User: The target is a putative translation initiation inhibitor of the yjgF family, from Congregibacter.

Target sequence: MYLKLFVFMTLACISLVSQSEELKPEYFSLRPEVEKAYGYIHAVKIGNDVKISGAVSMNDDGSPTAVGDIEQQMINVYADLQKVLEHYELGFSNVIVENVFTTDMAAFLEVSGDYRNKIYKGEFPTGSWLEVKGLALPEFMIEIELEAYSPH

Starting minibinder: SERRRDEEEAEYYRRYARMRRRLLIARFMEEGLSEEEAEALFSVPDLEEAERRVIARADPEAEPYLRVLFNMVKYVRQLVAAAEAAERRARRQQ

Predicted complex (target, then binder):
């Protein structure tokens, strides 16, 4: 009797530990057809970690929008990032890393301060700001990549 | 110089167009086009008619994806046109 109970308790513990350690990636596509065409997925959640591909200012068909207007491109980028965060039941308060890639750093710095204050409400993430020669299409002036933490 | 800027602009657009064209040919071949058919999309006189013909023969579930691919072909053709315009400007500055 005690040996059968001990074996049962040991097997039950192994099963619980095995199940509790399984982490399944939860992928999300914001624009599935565009992402398939370019060969990426916009986001993945693995456990508490959320990795979000850089967003750029594009229409639903993947064509560039707000051409020549970095401020409007920035607004469109944050709107897309908000949709991704909301898919995982998160907000910008869950963002732990923000990386900004821009073709015009001076223009970005000029337009971003007030807007980013509204987004983060003074509680800014870690991150980097880089000026780059170009992005995936010549009309893109800004790309923003996030990492977020999900407490769930 | 203005000529050098125009030459750099043309190469910039042609580089993007070249890489995107290669990607799109592969994507169309995955959807059942021959390489020759996919290559022709970048020069056909009536891209909208080519789109209709490809979609009509495709799996209906592929239509939204194929429309995205054709929009990307249109964009690549516009990049080539922009490169050609920059090249013409550079030649006038000799």
């Amino acid at each position: 009797m005690y040996l059968k109970l001990f074996v049962f308790m040991t097997l039950a513990c192994i099963s619980l530990v095995s199940q509790s350690e399984e982490l399944k990636p939860e992928y999300f596509s914001l624009r599935p057809e565009v992402e398939k065409a370019y060969g990426y997925i916009h986001a993945v959640k693995i456990g508490n970690d959320v990795k979000i591909s850089g967003a750029v200012s594009m229409n639903d068909d993947g064509s560039p929008t707000a051409v020549g207007d970095i401020e409007q491109q920035m607004i469109n980028v944050y709107a897309d990032l908000q949709k991704v965060l909301e898919h995982y039941e998160l907000g910008f308060s869950n963002v732990i890393v923000e990386n900004v890639f821009t073709t015009d750093m001076a223009a970005f710095l000029e337009v971003s301060g007030d807007y980013r204050n509204k987004i983060y409400k003074g509680e800014f993430p870690t991150g980097s700001w880089l000026e780059v020669k170009g992005l995936a299409l010549p009309e893109f002036m800004i790309e923003i990549e996030l990492e977020a933490y999900s407490p769930h | 110089s203005e000529r050098r800027r125009d030459e750099e602009e043309a190469e910039y657009y042609r580089r993007y167009a070249r890489m995107r064209r290669r990607l799109l040919i592969a994507r169309f071949m995955e959807e059942g086009l021959s390489e020759e058919e996919a290559e022709a999309l970048f020069s056909v006189p009536d891209l909208e008619e080519a789109e209709r013909r490809v979609i009509a023969r495709a799996d209906p579930e592929a239509e939204p994806y194929l429309r995205v691919l054709f929009n990307m072909v249109k964009y690549v053709r516009q990049l080539v046109a922009a490169a050609e315009a920059a090249e013409r400007r550079a030649r006038r500055q000799q």

Every structure and outcome here comes from computed predictions, not from measurement.

What happens when the binder swaps L to M at position 69 and M to P at position 72?

Model: The pair is predicted to be severely damaging, so the starting design remains the running best. In the binder's fourth helix, L69 rests on target A37, and M72 on target V34, A37 and Y38. The variant has no reliable placement on the target. Proline may break the helix, though neither swap is tested alone.

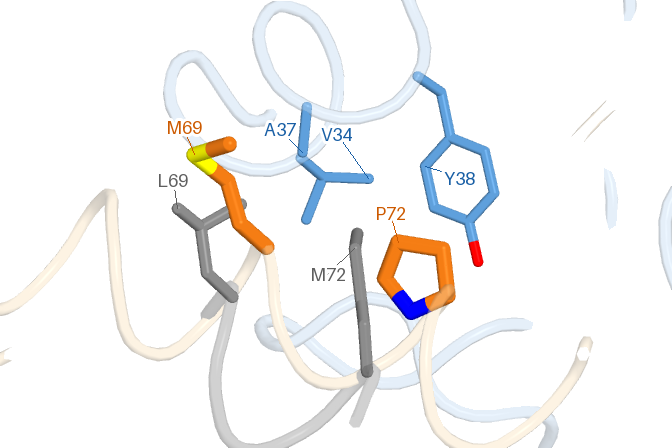
L to M at position 69 and M to P at position 72, with old side chains gray, new ones orange, and target V34, A37 and Y38 blue. These views use one predicted model apiece and draw its polar contacts as dashes; the discussion ignores those that don't recur across predictions.

User: What about R to I at position 27 with Y to N at position 65?

Model: This step is computed to be highly unfavorable and is dropped. R27, in the first helix, hydrogen-bonds to the backbone of target K36 and A37, while binder Y65 lies against target E33, K36 and A37. Isoleucine cannot make those bonds and asparagine offers less surface; either could explain why no dependable binding arrangement emerges.

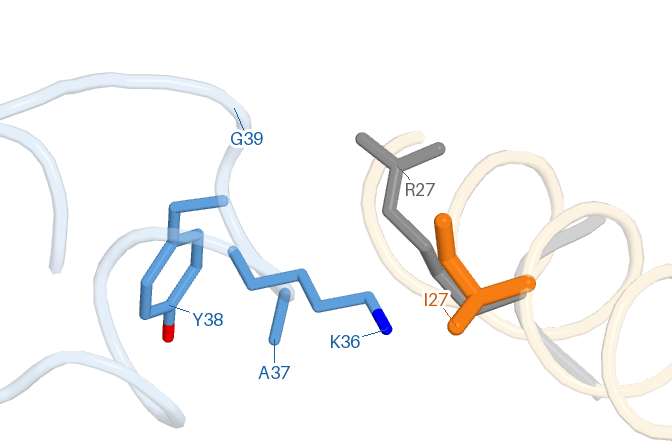
R to I at position 27, overlaid on the earlier pose, with target K36, A37, Y38 and G39.

User: And E to R at position 35?

Model: It is predicted to be tolerated, without gain, and is not kept. Neither side chain at this second-helix position makes lasting contact with the target, which probably makes the charge reversal unimportant.

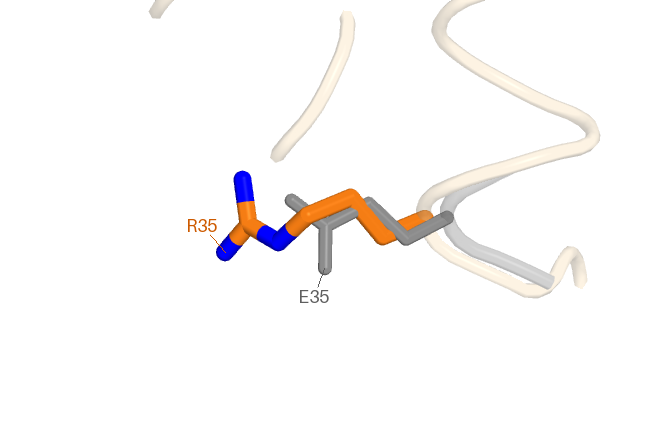
E to R at position 35, with no target residue near enough to draw.

User: How does V to F at position 68 fare?

Model: It is predicted to impair binding, so valine stays. V68 sits against target E33 and V34, whereas with phenylalanine the binder's placement becomes uncertain. The ring may be too large for that space.

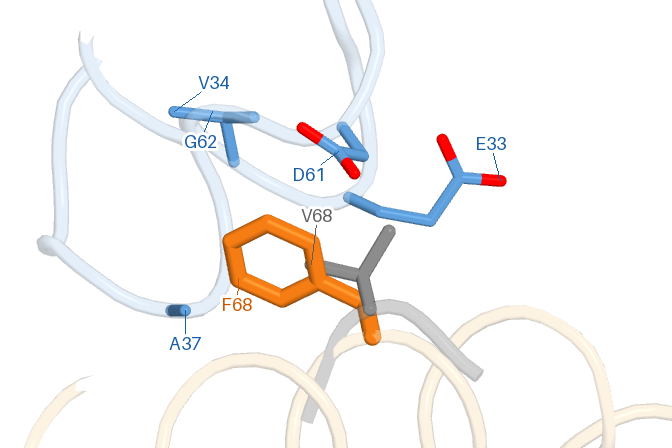
V to F at position 68, with target E33, V34, A37, D61 and G62.

User: What does L to K at position 23 do?

Model: The swap is computed to be unfavorable and is discarded. L23, in the first helix, leans on target Y38, which lysine only grazes. A charged side chain is probably a poor replacement for that hydrophobic contact.

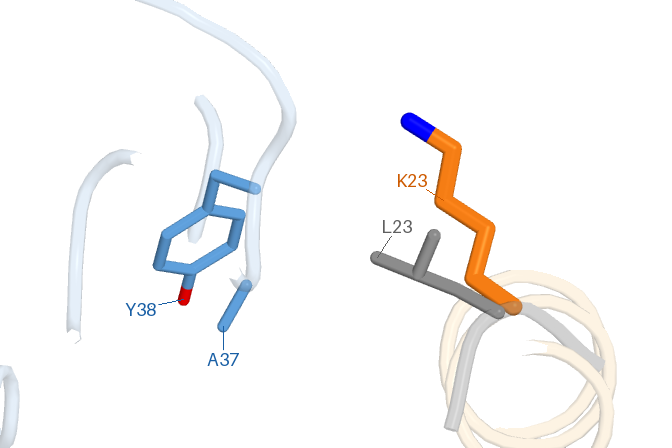
L to K at position 23, with target A37 and Y38.

User: And V to Y at position 76?

Model: This is predicted to be strongly advantageous and becomes the running best. Neither residue at this fourth-helix position touches the target consistently. Elsewhere, binder R20 gains a hydrogen bond to target Y38 but loses its packing there and its bond to the backbone of target A136, and binder M72 loses touch with target V34. The effect may be indirect, as these contacts do not clearly explain it.

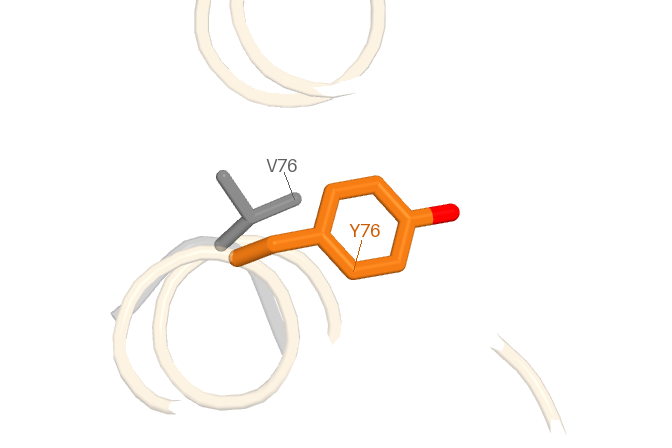
V to Y at position 76, with no target residue near enough to draw.

User: What about Y to D at position 65?

Model: It is predicted to impair binding severely, so tyrosine stays. The ring covers target E33, K36 and A37, and with aspartate no convincing complex is found. Lost surface and repulsion from target E33 are both plausible causes.

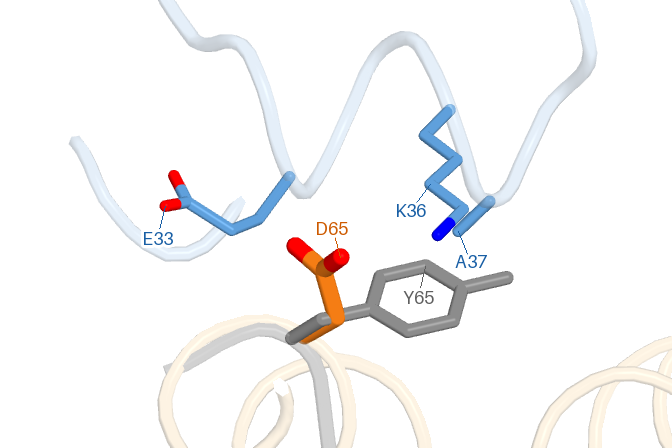
Y to D at position 65, overlaid on the earlier pose, with target E33, K36 and A37.

User: How about R to Y at position 20 with P to Y at position 64?

Model: Together they are computed to be unfavorable, and neither is kept. Binder Y20 retains the hydrogen bond to target Y38 and adds packing against target Y38 and L137. Binder Y64 touches target E33, as the proline does. The contacts do not account for the decline.

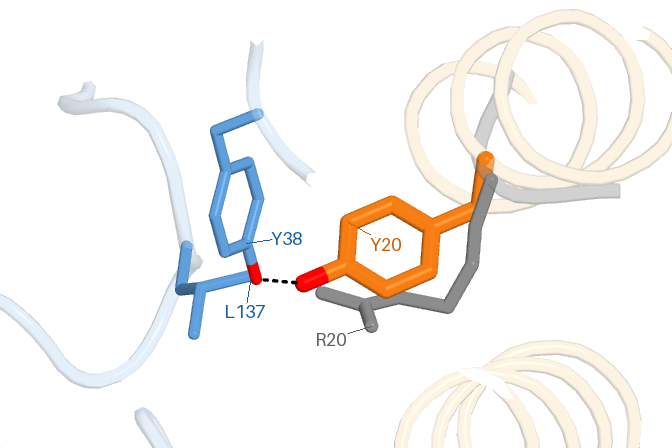
R to Y at position 20, with target Y38 and L137.

User: And V to S at position 44 with Y to L at position 65?

Model: The step is predicted to be damaging, leaving the running best unchanged. Position 44 lies in a loop, without stable target contact either way. L65 still meets target K36 and A37 but no longer E33, and binder E31 loses its salt bridge to target K36. That suggests position 65 is responsible, without isolating it.

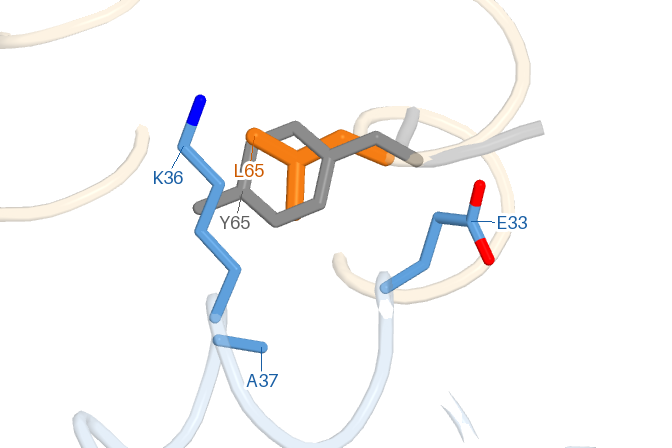
Y to L at position 65, with target E33, K36 and A37.

User: What does R to Q at position 20 do?

Model: It is predicted to improve binding and joins the running best. Glutamine hydrogen-bonds to target Y38, just as arginine does. A shorter, neutral side chain may suit this partly hydrophobic spot, although the contacts show no difference.

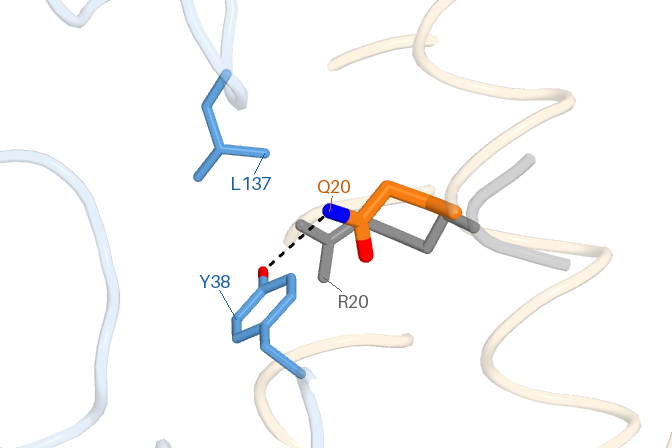
R to Q at position 20, with target Y38 and L137.

User: And M to L at position 72?

Model: This swap is computed to be roughly neutral, so methionine stays. Leucine keeps the contact with target Y38 and trades target A37 for G62, while binder N71 now touches target D61. The gains and losses may cancel.

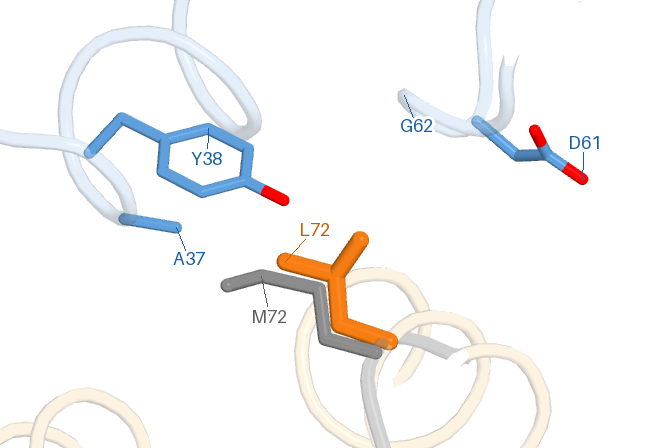
M to L at position 72, with target A37, Y38, D61 and G62.

User: What about Y to M at position 12 with A to R at position 82?

Model: The pair is computed to be favorable, and both enter the running best. In the first helix, M12 rests on target P138 as tyrosine does. In the fourth, R82 forms a salt bridge with target E139, where alanine has no lasting contact. The charge pairing is a plausible contributor, but neither swap can be credited alone.

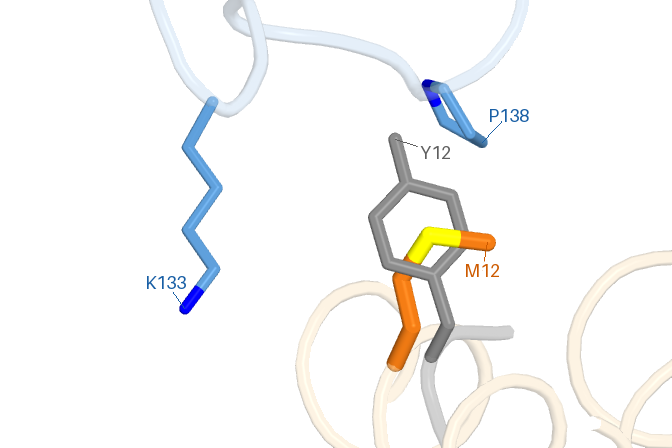
Y to M at position 12, with target K133 and P138.

User: How does L to S at position 23 fare?

Model: It is predicted to be damaging and is dropped. Serine gives up leucine's contact with target Y38 and only brushes target A37. It is probably too small and polar to cover the ring.

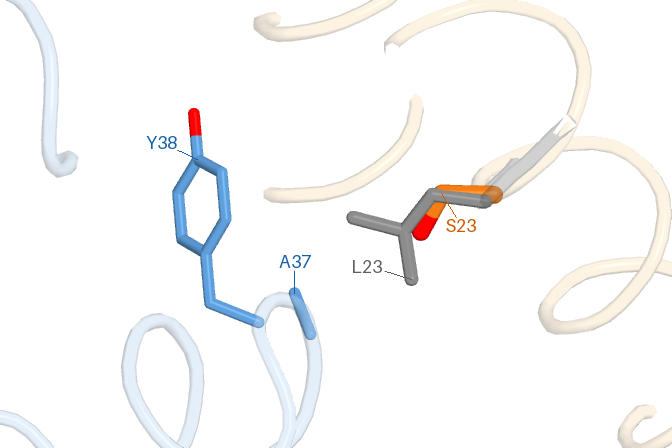
L to S at position 23, with target A37 and Y38.

User: And P to N at position 64 with L to F at position 69?

Model: This step is computed to be very unfavorable, so the running best stands. Binder position 64 still touches target E33, and position 69 still touches target A37, so the contacts leave the drop unexplained. Crowding by phenylalanine or loss of proline's rigidity could contribute.

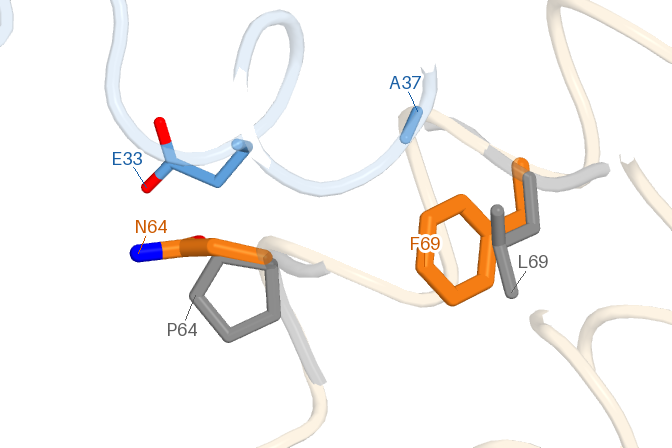
P to N at position 64 and L to F at position 69, with target E33 and A37.

User: What about L to Y at position 23?

Model: It is predicted to impair binding greatly, so leucine stays. Tyrosine also lies against target Y38, but binder R27 loses its hydrogen bonds to the backbone of target K36 and A37. The larger ring may displace that arginine, one helical turn away.

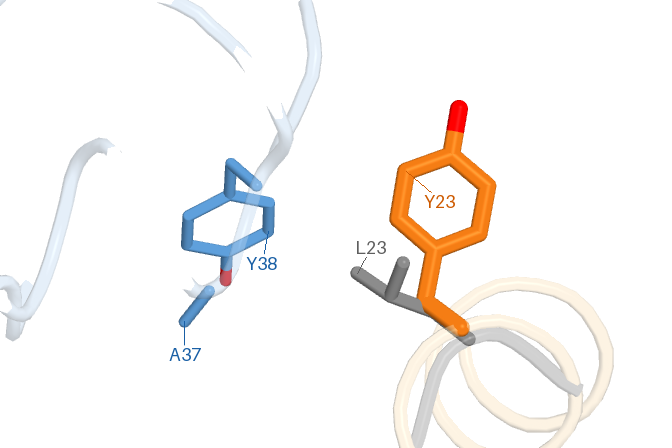
L to Y at position 23, with target A37 and Y38.

User: Which design is best overall?

Model: It carries V to Y at position 76, R to Q at position 20, Y to M at position 12 and A to R at position 82. It is predicted to bind far better than the starting design, with a confidently modelled interface.

Its sequence: SERRRDEEEAEMYRRYARMQRRLLIARFMEEGLSEEEAEALFSVPDLEEAERRVIARADPEAEPYLRVLFNMVKYYRQLVARAEAAERRARRQQ

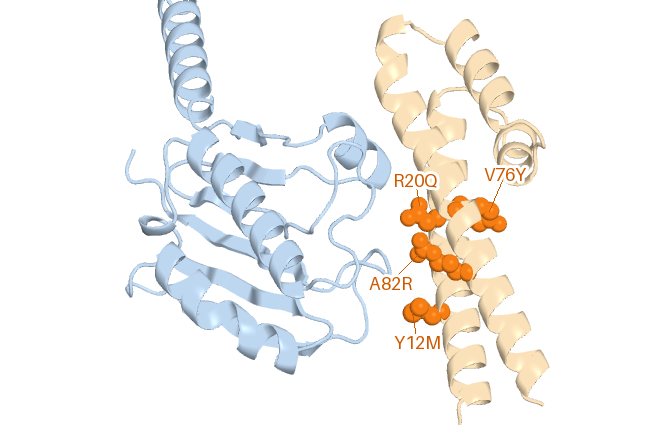
The final complex, with the target pale blue, the binder pale orange and side chains that differ from the start as orange spheres.

User: What does this target want from a binder?

Model: The predictions favor two binder helices covering the target's helical stretch from E33 to Y38 and its loop from L135 to E139.

At target Y38, they favor a medium-sized hydrophobic residue at binder position 23, where leucine beats lysine, serine and tyrosine. Glutamine is preferred to arginine as the hydrogen-bonding partner at 20, and methionine or leucine serves at 72. Nearby, the best design keeps binder R27 bonded to the target backbone, binder E31 paired with target K36, and binder Y65 spread across target E33, K36 and A37.

At the loop, binder M12, Y13, Y16 and L79 supply hydrophobic surface around target P138, with Y16 also bonding to the backbone of target L135. Binder Y75 and R82 meet target E139 through a hydrogen bond and a salt bridge. Tyrosine is strongly favored over valine at binder position 76, despite making no consistent contact.

The predictions argue against phenylalanine at binder position 68 and aspartate at 65. Proline at 72 and replacements for binder R27, P64 or L69 also fare poorly, though only paired swaps support those cautions.